User: The target is a Peptidase A2 domain-containing protein from Archaea.

Target sequence: MLMNLIYRCKHLKLEEGVYVKRPLIPVTLIGRVQSLNFTAVLDSGSDFILLPLEVAESIGLEFNKEKKDTANTYDGNTISTTKSRVRIRIQKDREKQVFECKCAVFLGKETKFEEIIFGSSFFEHLKILFDYPHNKFQIKK

Starting minibinder: MKKLSDFEIDLVEKRDPDTGKLLRDVELVDIETGEVYLPKSIVSEKITFAEALEIAEEILARIN

Computed backbone of the complex, before any changes:
């Protein structure tokens, strides 16, 4: 049978009395050196899986810092990145799936600690159903 | 001996009731047991990924 992982959205407080729902999942990032477990935010408005440099280096991803790309964020800023690939495990209860995905490694030095962004290169592998009225979303294969 | 891959590296946030500032910290959650391990005394408005990984390693060292 096809995989069906069900998650609840996280409510984030923007200001007093104002909340938004965010689709967050726990993920394992698997590299040559080690695996690390983080929370990722699913963001259909982003093109890539965007990994901080420090995370990519810690797990041992292969990439070339001299082969830089420029990417635009939707808030009008630009960032410098380089291409890589990462193996990602998602798991809930007894179900798990591992994918190898294209990713972008952020080459800036001042990356604040927060959720890792999973954009379109992640969505290419999966069907995602957002059911915000019921405060949930599902990842299917 | 535990390894960093045995834990979720979680962002913990709280708002300082006196100043209203968002304070951030790191905790490790053992995937197998669900036990939560905290850093000794680190509370900051901003933590980089490099700092978060260093804090995570320090927590791990105290566990082992």
């Amino acid at each position: 049978m096809l995989m069906n992982l069900i998650y609840r959205c996280k409510h984030l407080k923007l200001e007093e009395g104002v909340y938004v729902k965010r689709p967050l999942i726990p993920v394992t990032l698997i590299g040559r050196v080690q695996s690390l477990n983080f929370t990722a935010v699913l963001d259909s408005g982003s093109d890539f899986i965007l990994l901080p440099l420090e995370v990519a280096e810690s797990i041992g991803l292969e990439f070339n810092k001299e082969k830089k790309d420029t990417a635009n964020t939707y808030d009008g800023n630009t960032i410098s990145t380089t291409k890589s690939r990462v193996r990602i495990r998602i798991q809930k209860d007894r179900e798990k799936q591992v994918f190898e995905c294209k990713c972008a490694v952020f080459l800036g030095k001042e990356t604040k600690f927060e959720e890792i962004i999973f954009g379109s290169s992640f969505f290419e592998h999966l069907k995602i159903l957002f059911d915000y009225p019921h405060n949930k979303f599902q990842i299917k294969k | 001996m535990k390894k960093l891959s045995d834990f979720e590296i979680d962002l913990v946030e709280k708002r300082d009731p006196d100043t209203g500032k968002l304070l951030r910290d790191v905790e490790l959650v053992d995937i197998e047991t669900g036990e939560v391990y905290l850093p000794k005394s680190i509370v900051s408005e901003k933590i980089t990924f490099a700092e978060a990984l260093e804090i995570a390693e320090e927590i791990l060292a105290r566990i082992n």

All structures and outcomes here are computed predictions, with nothing measured in a lab.

The first change is L to Y at position 53, a binder helix residue resting against target E54. Say whether it raises predicted binding.

Expert: It doesn't; it lowers it sharply in the prediction. Y53 has no reliable placement to inspect, but its rigid ring may fit poorly where leucine sits. The starting design remains the parent, the best design so far.

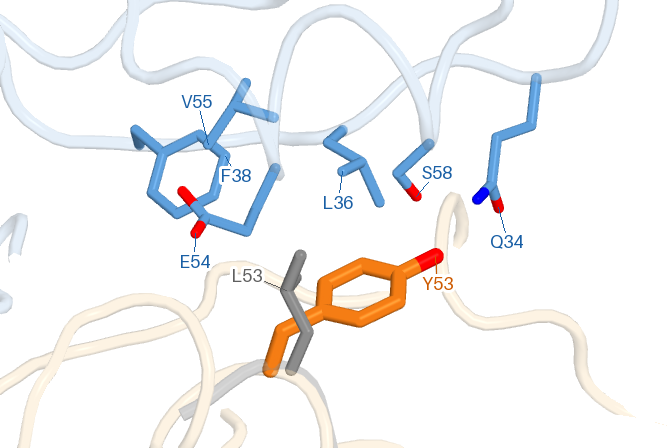
L to Y at position 53, overlaid on the parent's pose, with the old side chain gray, the new one orange and target residues, including E54 and V55, blue. Dashes in these pictures mark polar contacts in a single prediction; only those that persist from model to model count as bonds in the text.

User: Compared with the parent, does L to R at position 53, beside the same target E54, improve binding?

Expert: No, predicted binding declines steeply, and the docking is uncertain. Arginine could in principle pair with E54, but that apparently cannot replace leucine's compact hydrophobic shape.

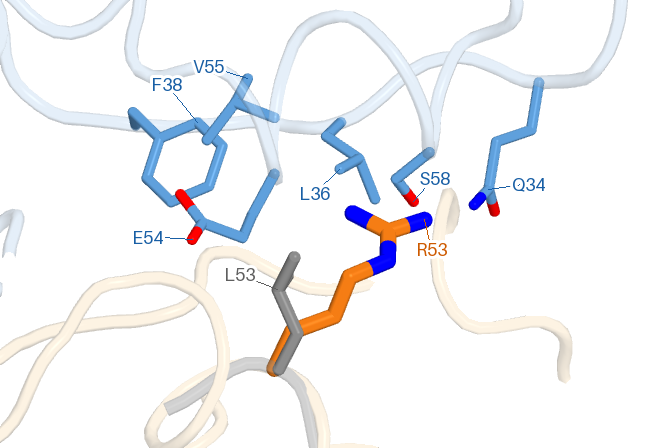
L to R at position 53, on the parent's pose near target E54, V55 and S58.

User: Binder F7, in the first strand, makes a backbone hydrogen bond to target N37. Does F to N at position 7 improve binding?

Expert: No, it makes predicted binding much worse, with no dependable pose. A backbone bond doesn't require phenylalanine, so that contact leaves the loss unexplained.

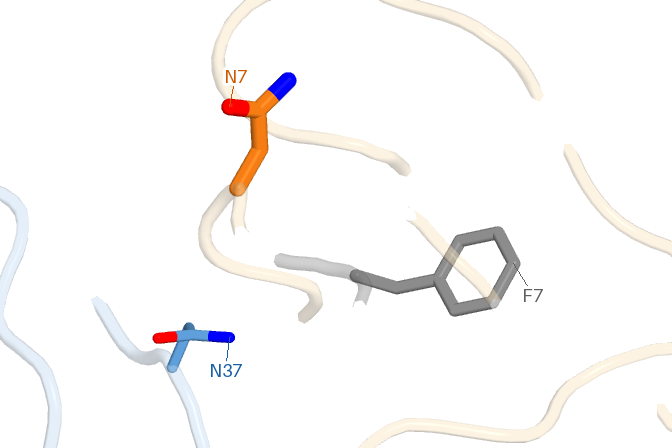
F to N at position 7, on the parent's pose near target N37.

User: Binder F49 nestles among target F38, P52, V55, T111, K112, F113 and I116, while binder A50 touches target E54. Say whether F to Y at position 7, F to D at position 49 and A to L at position 50 together raise binding.

Expert: They don't; predicted binding falls heavily, and no clear complex emerges. Putting a charge into a largely hydrophobic pocket is a plausible cause, though any of the three could contribute.

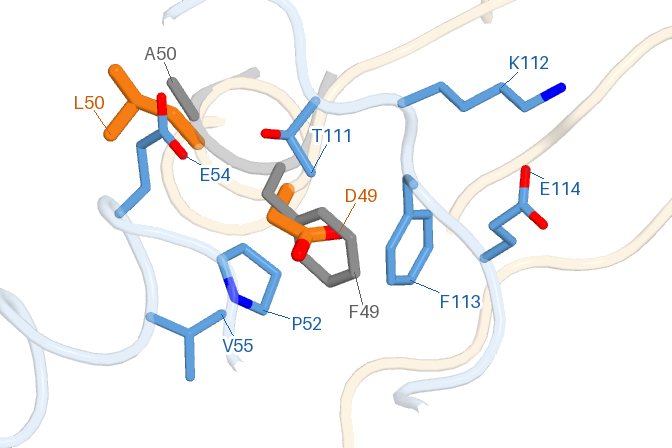
F to D at position 49 and A to L at position 50, on the parent's pose near target P52, E54 and F113.

User: Against the parent, does F to R at position 49, in that same pocket, improve binding?

Expert: No, predicted binding declines greatly. The binder's placement is unresolved, but a flexible, charged side chain probably substitutes poorly for the ring's packing.

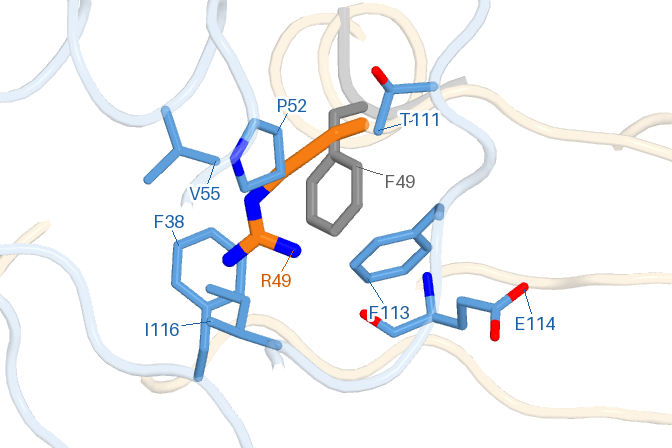
F to R at position 49, on the parent's pose near target F38, F113 and I116.

User: Does F to D at position 49 alone, replacing that ring, improve binding?

Expert: No, modelled binding is far worse, again without a trustworthy pose. This change is enough to do the damage, probably because aspartate loses hydrophobic contact and is costly to bury.

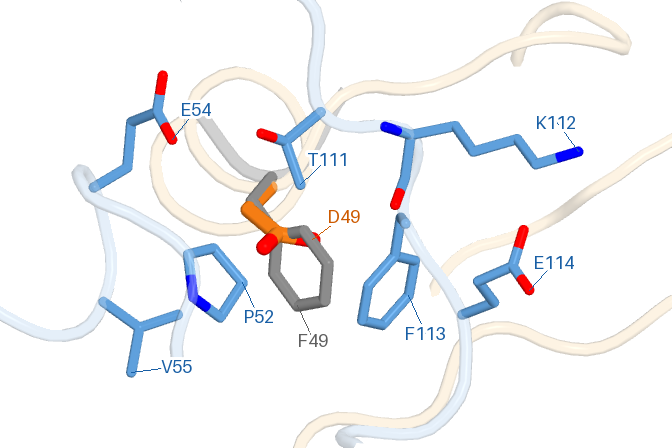
F to D at position 49, on the parent's pose near target P52, V55 and F113.

User: Say whether L to K at position 53, where leucine meets target E54, raises binding.

Expert: It doesn't; expected binding drops sharply, and the arrangement is unclear. As with arginine, an opposite charge near E54 seems less useful than leucine's nonpolar surface.

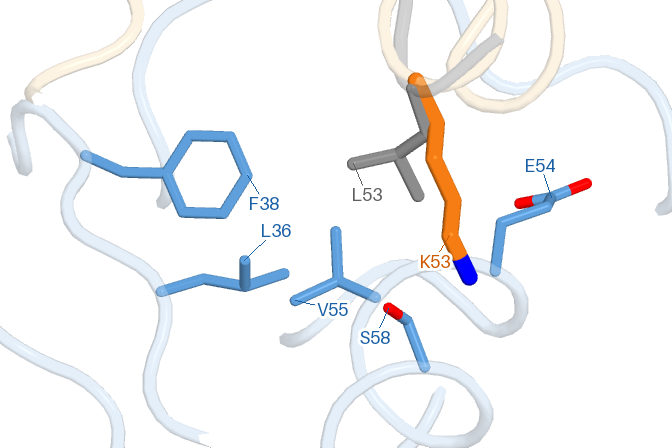
L to K at position 53, on the parent's pose near target E54 and V55.

User: Binder V26 leans on target F113, binder T48 grazes target T111 through F113, and binder F49 fills the pocket. Compared with the parent, does combining V to N at position 26, T to A at position 48 and F to A at position 49 improve binding?

Expert: No, predicted binding declines severely, with no settled docking. Stripping hydrophobic surface from around target F113 may be responsible, but the effects can't be separated.

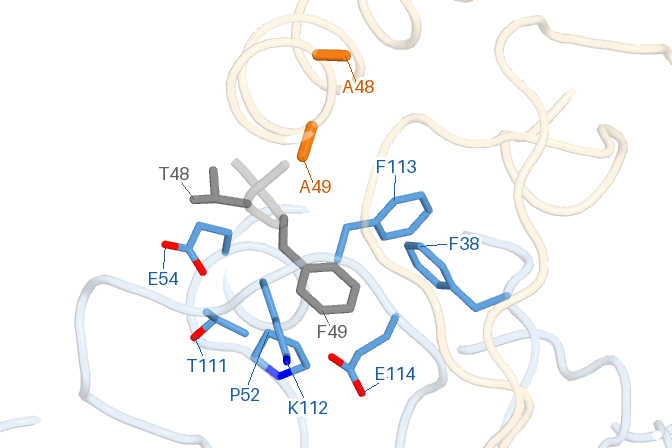
F to A at position 49 and T to A at position 48, on the parent's pose near target T111 and F113.

User: Binder L4 touches target L36, and binder I47 holds target F113 through packing and a backbone hydrogen bond. Does L to I at position 4, with I to V at position 47 and F to Y at position 49 in the pocket, improve binding?

Expert: No, computed binding is much worse, and the pose is unreliable. The changes look conservative, but the added hydroxyl or the altered aliphatic shapes may disturb a close fit.

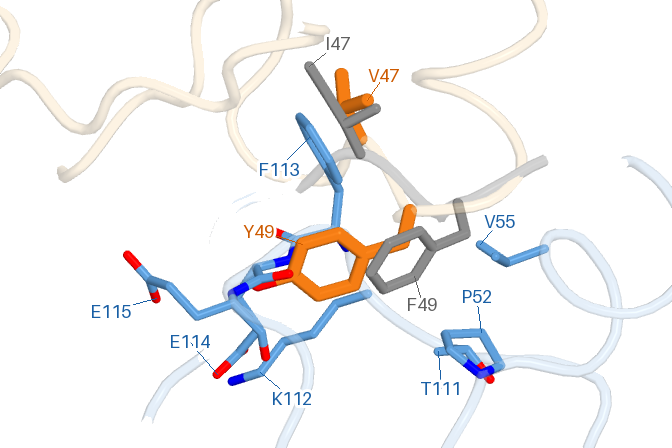
F to Y at position 49 and I to V at position 47, on the parent's pose near target P52 and F113.

User: Binder I9 pairs its strand backbone with target N37 and lies against target F38 and F113. Say whether I to K at position 9 raises binding.

Expert: It doesn't; predicted binding plunges, leaving no credible placement. Lysine's charge likely suits those aromatic neighbours poorly, and isoleucine also favors a strand more strongly.

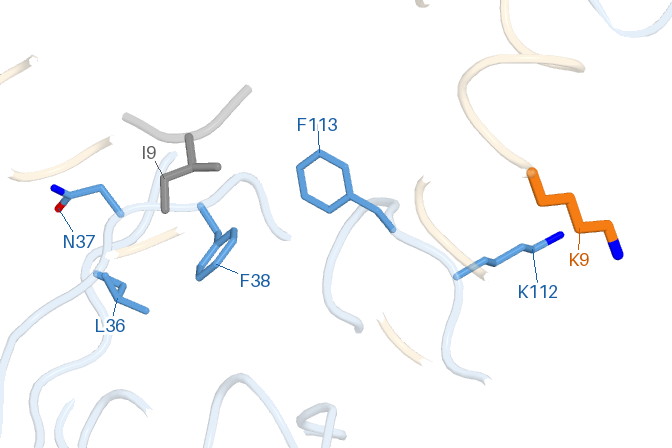
I to K at position 9, on the parent's pose near target N37, F38 and F113.

User: Binder A50 sits in the helix against target E54. Relative to the parent, does A to K at position 50 improve binding?

Expert: Yes, predicted binding improves, and this variant becomes the parent. K50 still rests against target E54. Its longer chain and complementary charge may help, although no salt bridge is evident.

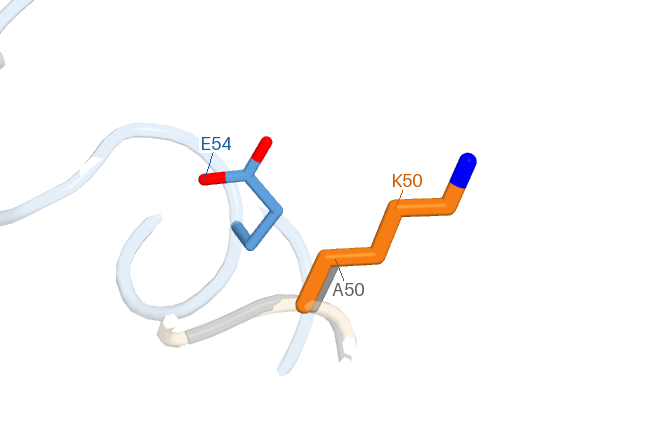
A to K at position 50, beside target E54.

User: With binder K50 in place, does F to S at position 49, replacing the pocket's ring, improve binding?

Expert: No, it makes predicted binding far worse, and the complex is poorly defined. In this parent, a small polar side chain apparently cannot make up for the lost packing.

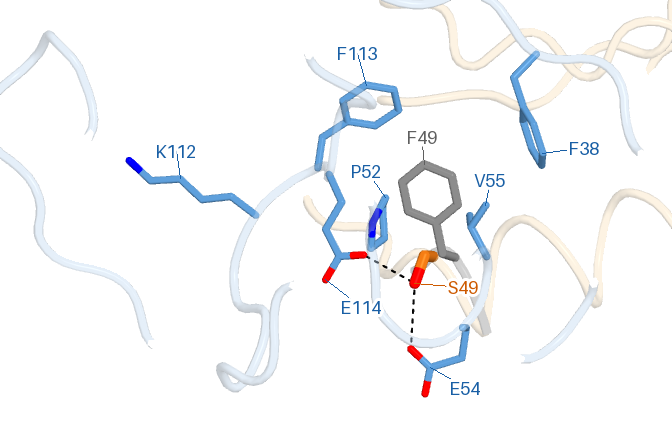
F to S at position 49, near target F38, P52 and F113.

User: Binder A52, also in the helix, touches target F113. Say whether A to W at position 52 raises binding.

Expert: It doesn't; modelled binding is much lower. W52 reaches target F38 as well as F113, so the contacts alone don't explain it. The bulky ring may strain the surrounding packing.

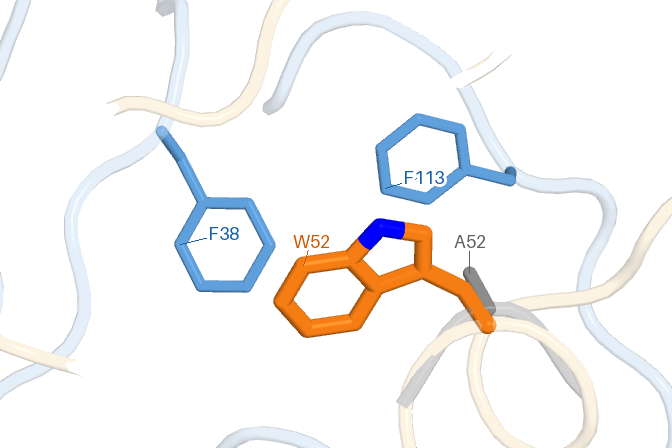
A to W at position 52, beside target F38 and F113.

User: Compared with the parent, does L to W at position 53, replacing the leucine against target E54, improve binding?

Expert: No, predicted binding declines sharply. W53 leaves E54 for target L36 and S58, while binder F49 loses touch with target I116. The larger side chain may keep the helix from seating as before.

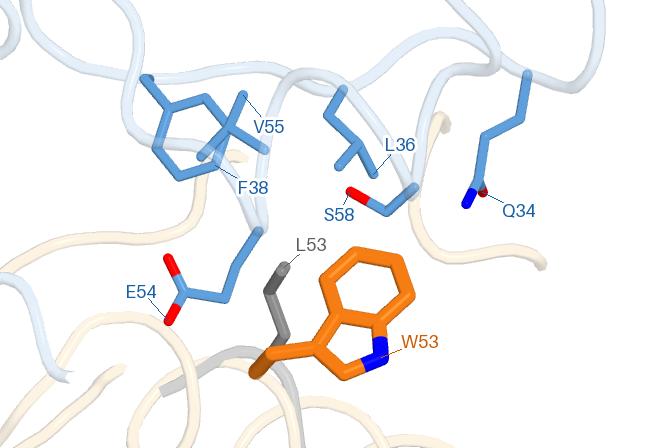
L to W at position 53, near target L36, E54 and S58.

User: Does L to F at position 53, at that same contact with target E54, improve binding?

Expert: No, expected binding is far worse. F53 touches target L36, F38, E54, V55 and S58, but the binder shifts. Its F49 gains target E114 and its R24 moves away from target K112, while its S5 and L11 lose their packing against target S35 and F113. Accommodating the ring seems to cost more elsewhere than it gains locally.

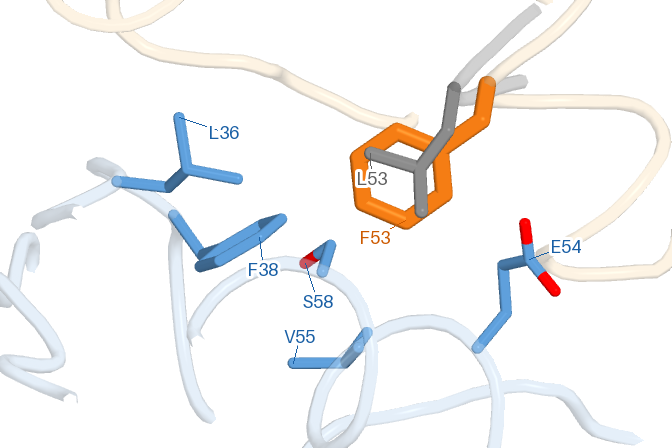
L to F at position 53, near target L36, F38 and V55.

User: Binder E8 only brushes target P26 and N37, binder L11 touches target F113, and binder F49 occupies the pocket. Say whether E to L at position 8, L to I at position 11 and F to S at position 49 together raise binding.

Expert: They do in the prediction, and all three carry forward into the new parent. L8 lies against target N37 and F38, and I11 keeps the contact with target F113. S49 touches target P52 and F113 and hydrogen bonds to target E110. Binder S5 loses its packing with target S35, as do binder V26 and I47 with target F113.

Serine alone is very damaging in the same parent, so one or both strand changes must compensate. Perhaps L8 supplies a hydrophobic anchor that frees position 49 for a polar role.

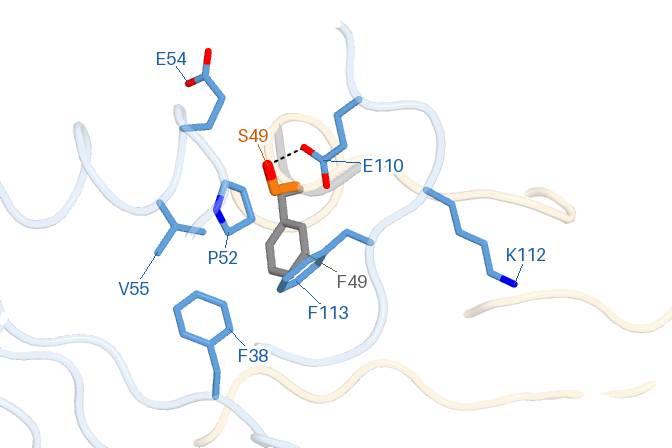
F to S at position 49, near target P52, E110 and F113.

User: In the binder's loops, L4 touches target L36, I31 touches target N37, and I47 shares a backbone hydrogen bond with target F113. Against the parent, does combining L to P at position 4, I to A at position 31 and I to S at position 47 improve binding?

Expert: No, predicted binding declines greatly. P4 only skims target N37, and A31 and S47 make no lasting contact. The binder slides, bringing its L8 to target P26 and its I9 to target L36 and T39. Its F7 loses the bond to target N37, its L8 leaves target F38, and its T48 leaves target E110. Together, the original loop residues probably help keep the strand aligned.

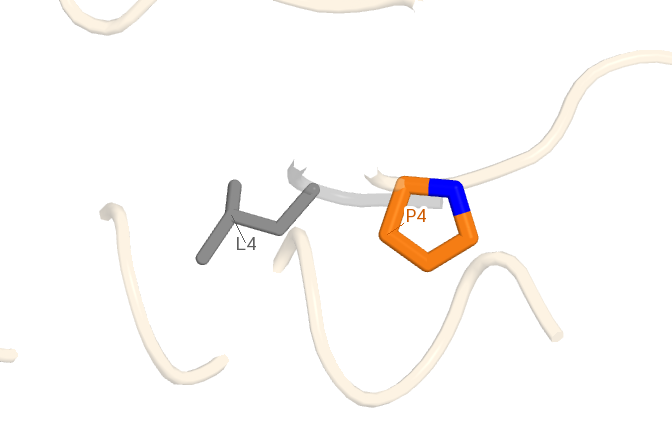
L to P at position 4, with the parent laid onto the variant's pose and no target residue close enough to draw.

User: Binder D10, in the first strand, hydrogen bonds to target T39. Does D to H at position 10 improve binding?

Expert: Yes, computed binding is better, making this the parent. H10 only grazes target K10 and T39, so its own contacts don't explain the gain. The benefit may be indirect: binder S5 regains its packing with target S35, and binder R24 no longer sits near the like charge of target K112.

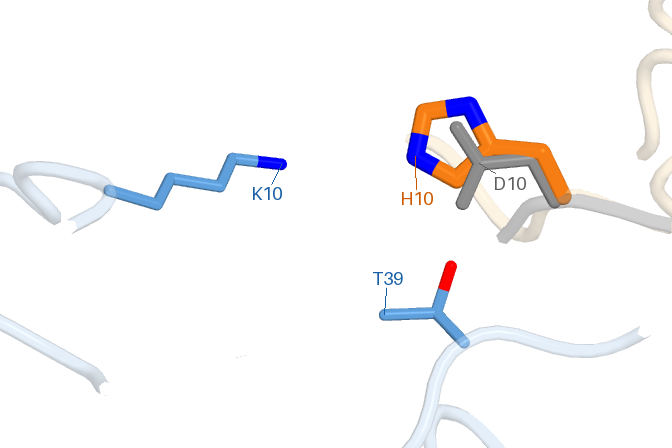
D to H at position 10, near target K10 and T39.

User: Binder L4, F7 and K50 contact target L36, N37 and E54, respectively. Say whether L to V at position 4, F to E at position 7 and K to Y at position 50 together raise binding.

Expert: They don't; predicted binding falls far below the parent's, with no convincing pose. Losing the ring at position 7 or the positive charge near target E54 could matter, but no single change can be blamed.

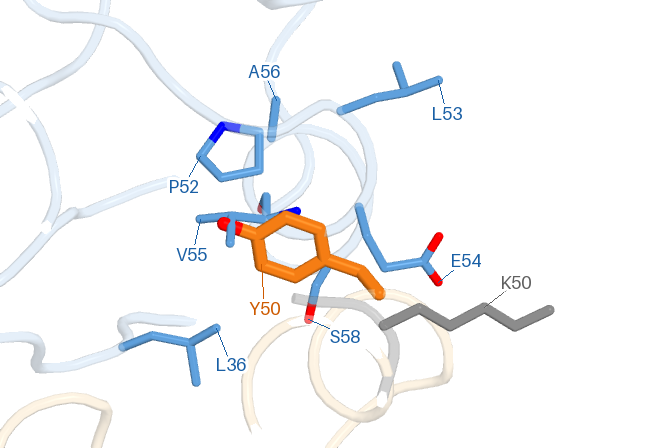
K to Y at position 50, on the parent's pose near target P52, E54 and V55.

User: Which design is best overall, and what does this target want from a binder?

Expert: The best carries E to L at position 8, D to H at position 10, L to I at position 11, F to S at position 49 and A to K at position 50. It is predicted to bind far better than the start, with a confidently modelled interface.

Final sequence: MKKLSDFLIHIVEKRDPDTGKLLRDVELVDIETGEVYLPKSIVSEKITSKEALEIAEEILARIN

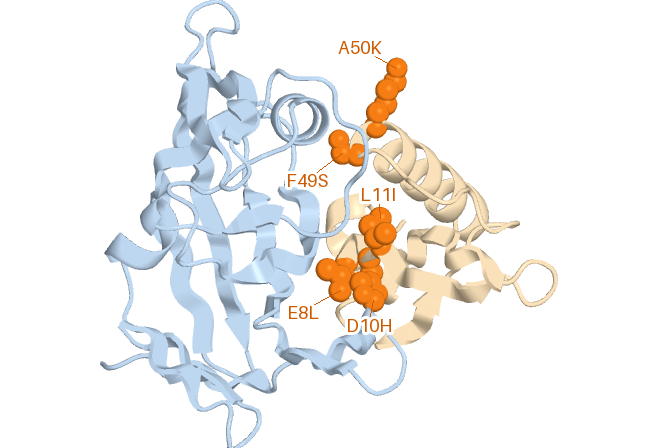
The whole final complex, with the target pale blue, the binder pale orange and side chains that differ from the start as orange spheres.

The predictions favor a binder that makes backbone hydrogen bonds to target N37, here through S5, F7 and I9, and covers target F38 and F113 with aliphatic side chains, here L8, I9 and I11. Histidine is preferred over aspartate at binder position 10. The binder's loop residues L4, I31 and I47 are best kept as a group, and its R24 forms a salt bridge with target E114.

In the binder's helix, the predictions favor lysine at position 50 and leucine at position 53, both against target E54, and alanine over tryptophan at position 52. Position 49 depends on context: phenylalanine is preferred with the original strand, while serine bonded to target E110 works alongside binder L8 and I11.

They argue against aromatic or positively charged replacements at binder position 53, lysine at position 9, asparagine at position 7, and a charge at position 49. Bulkier side chains that touch more of this target can still lower predicted binding.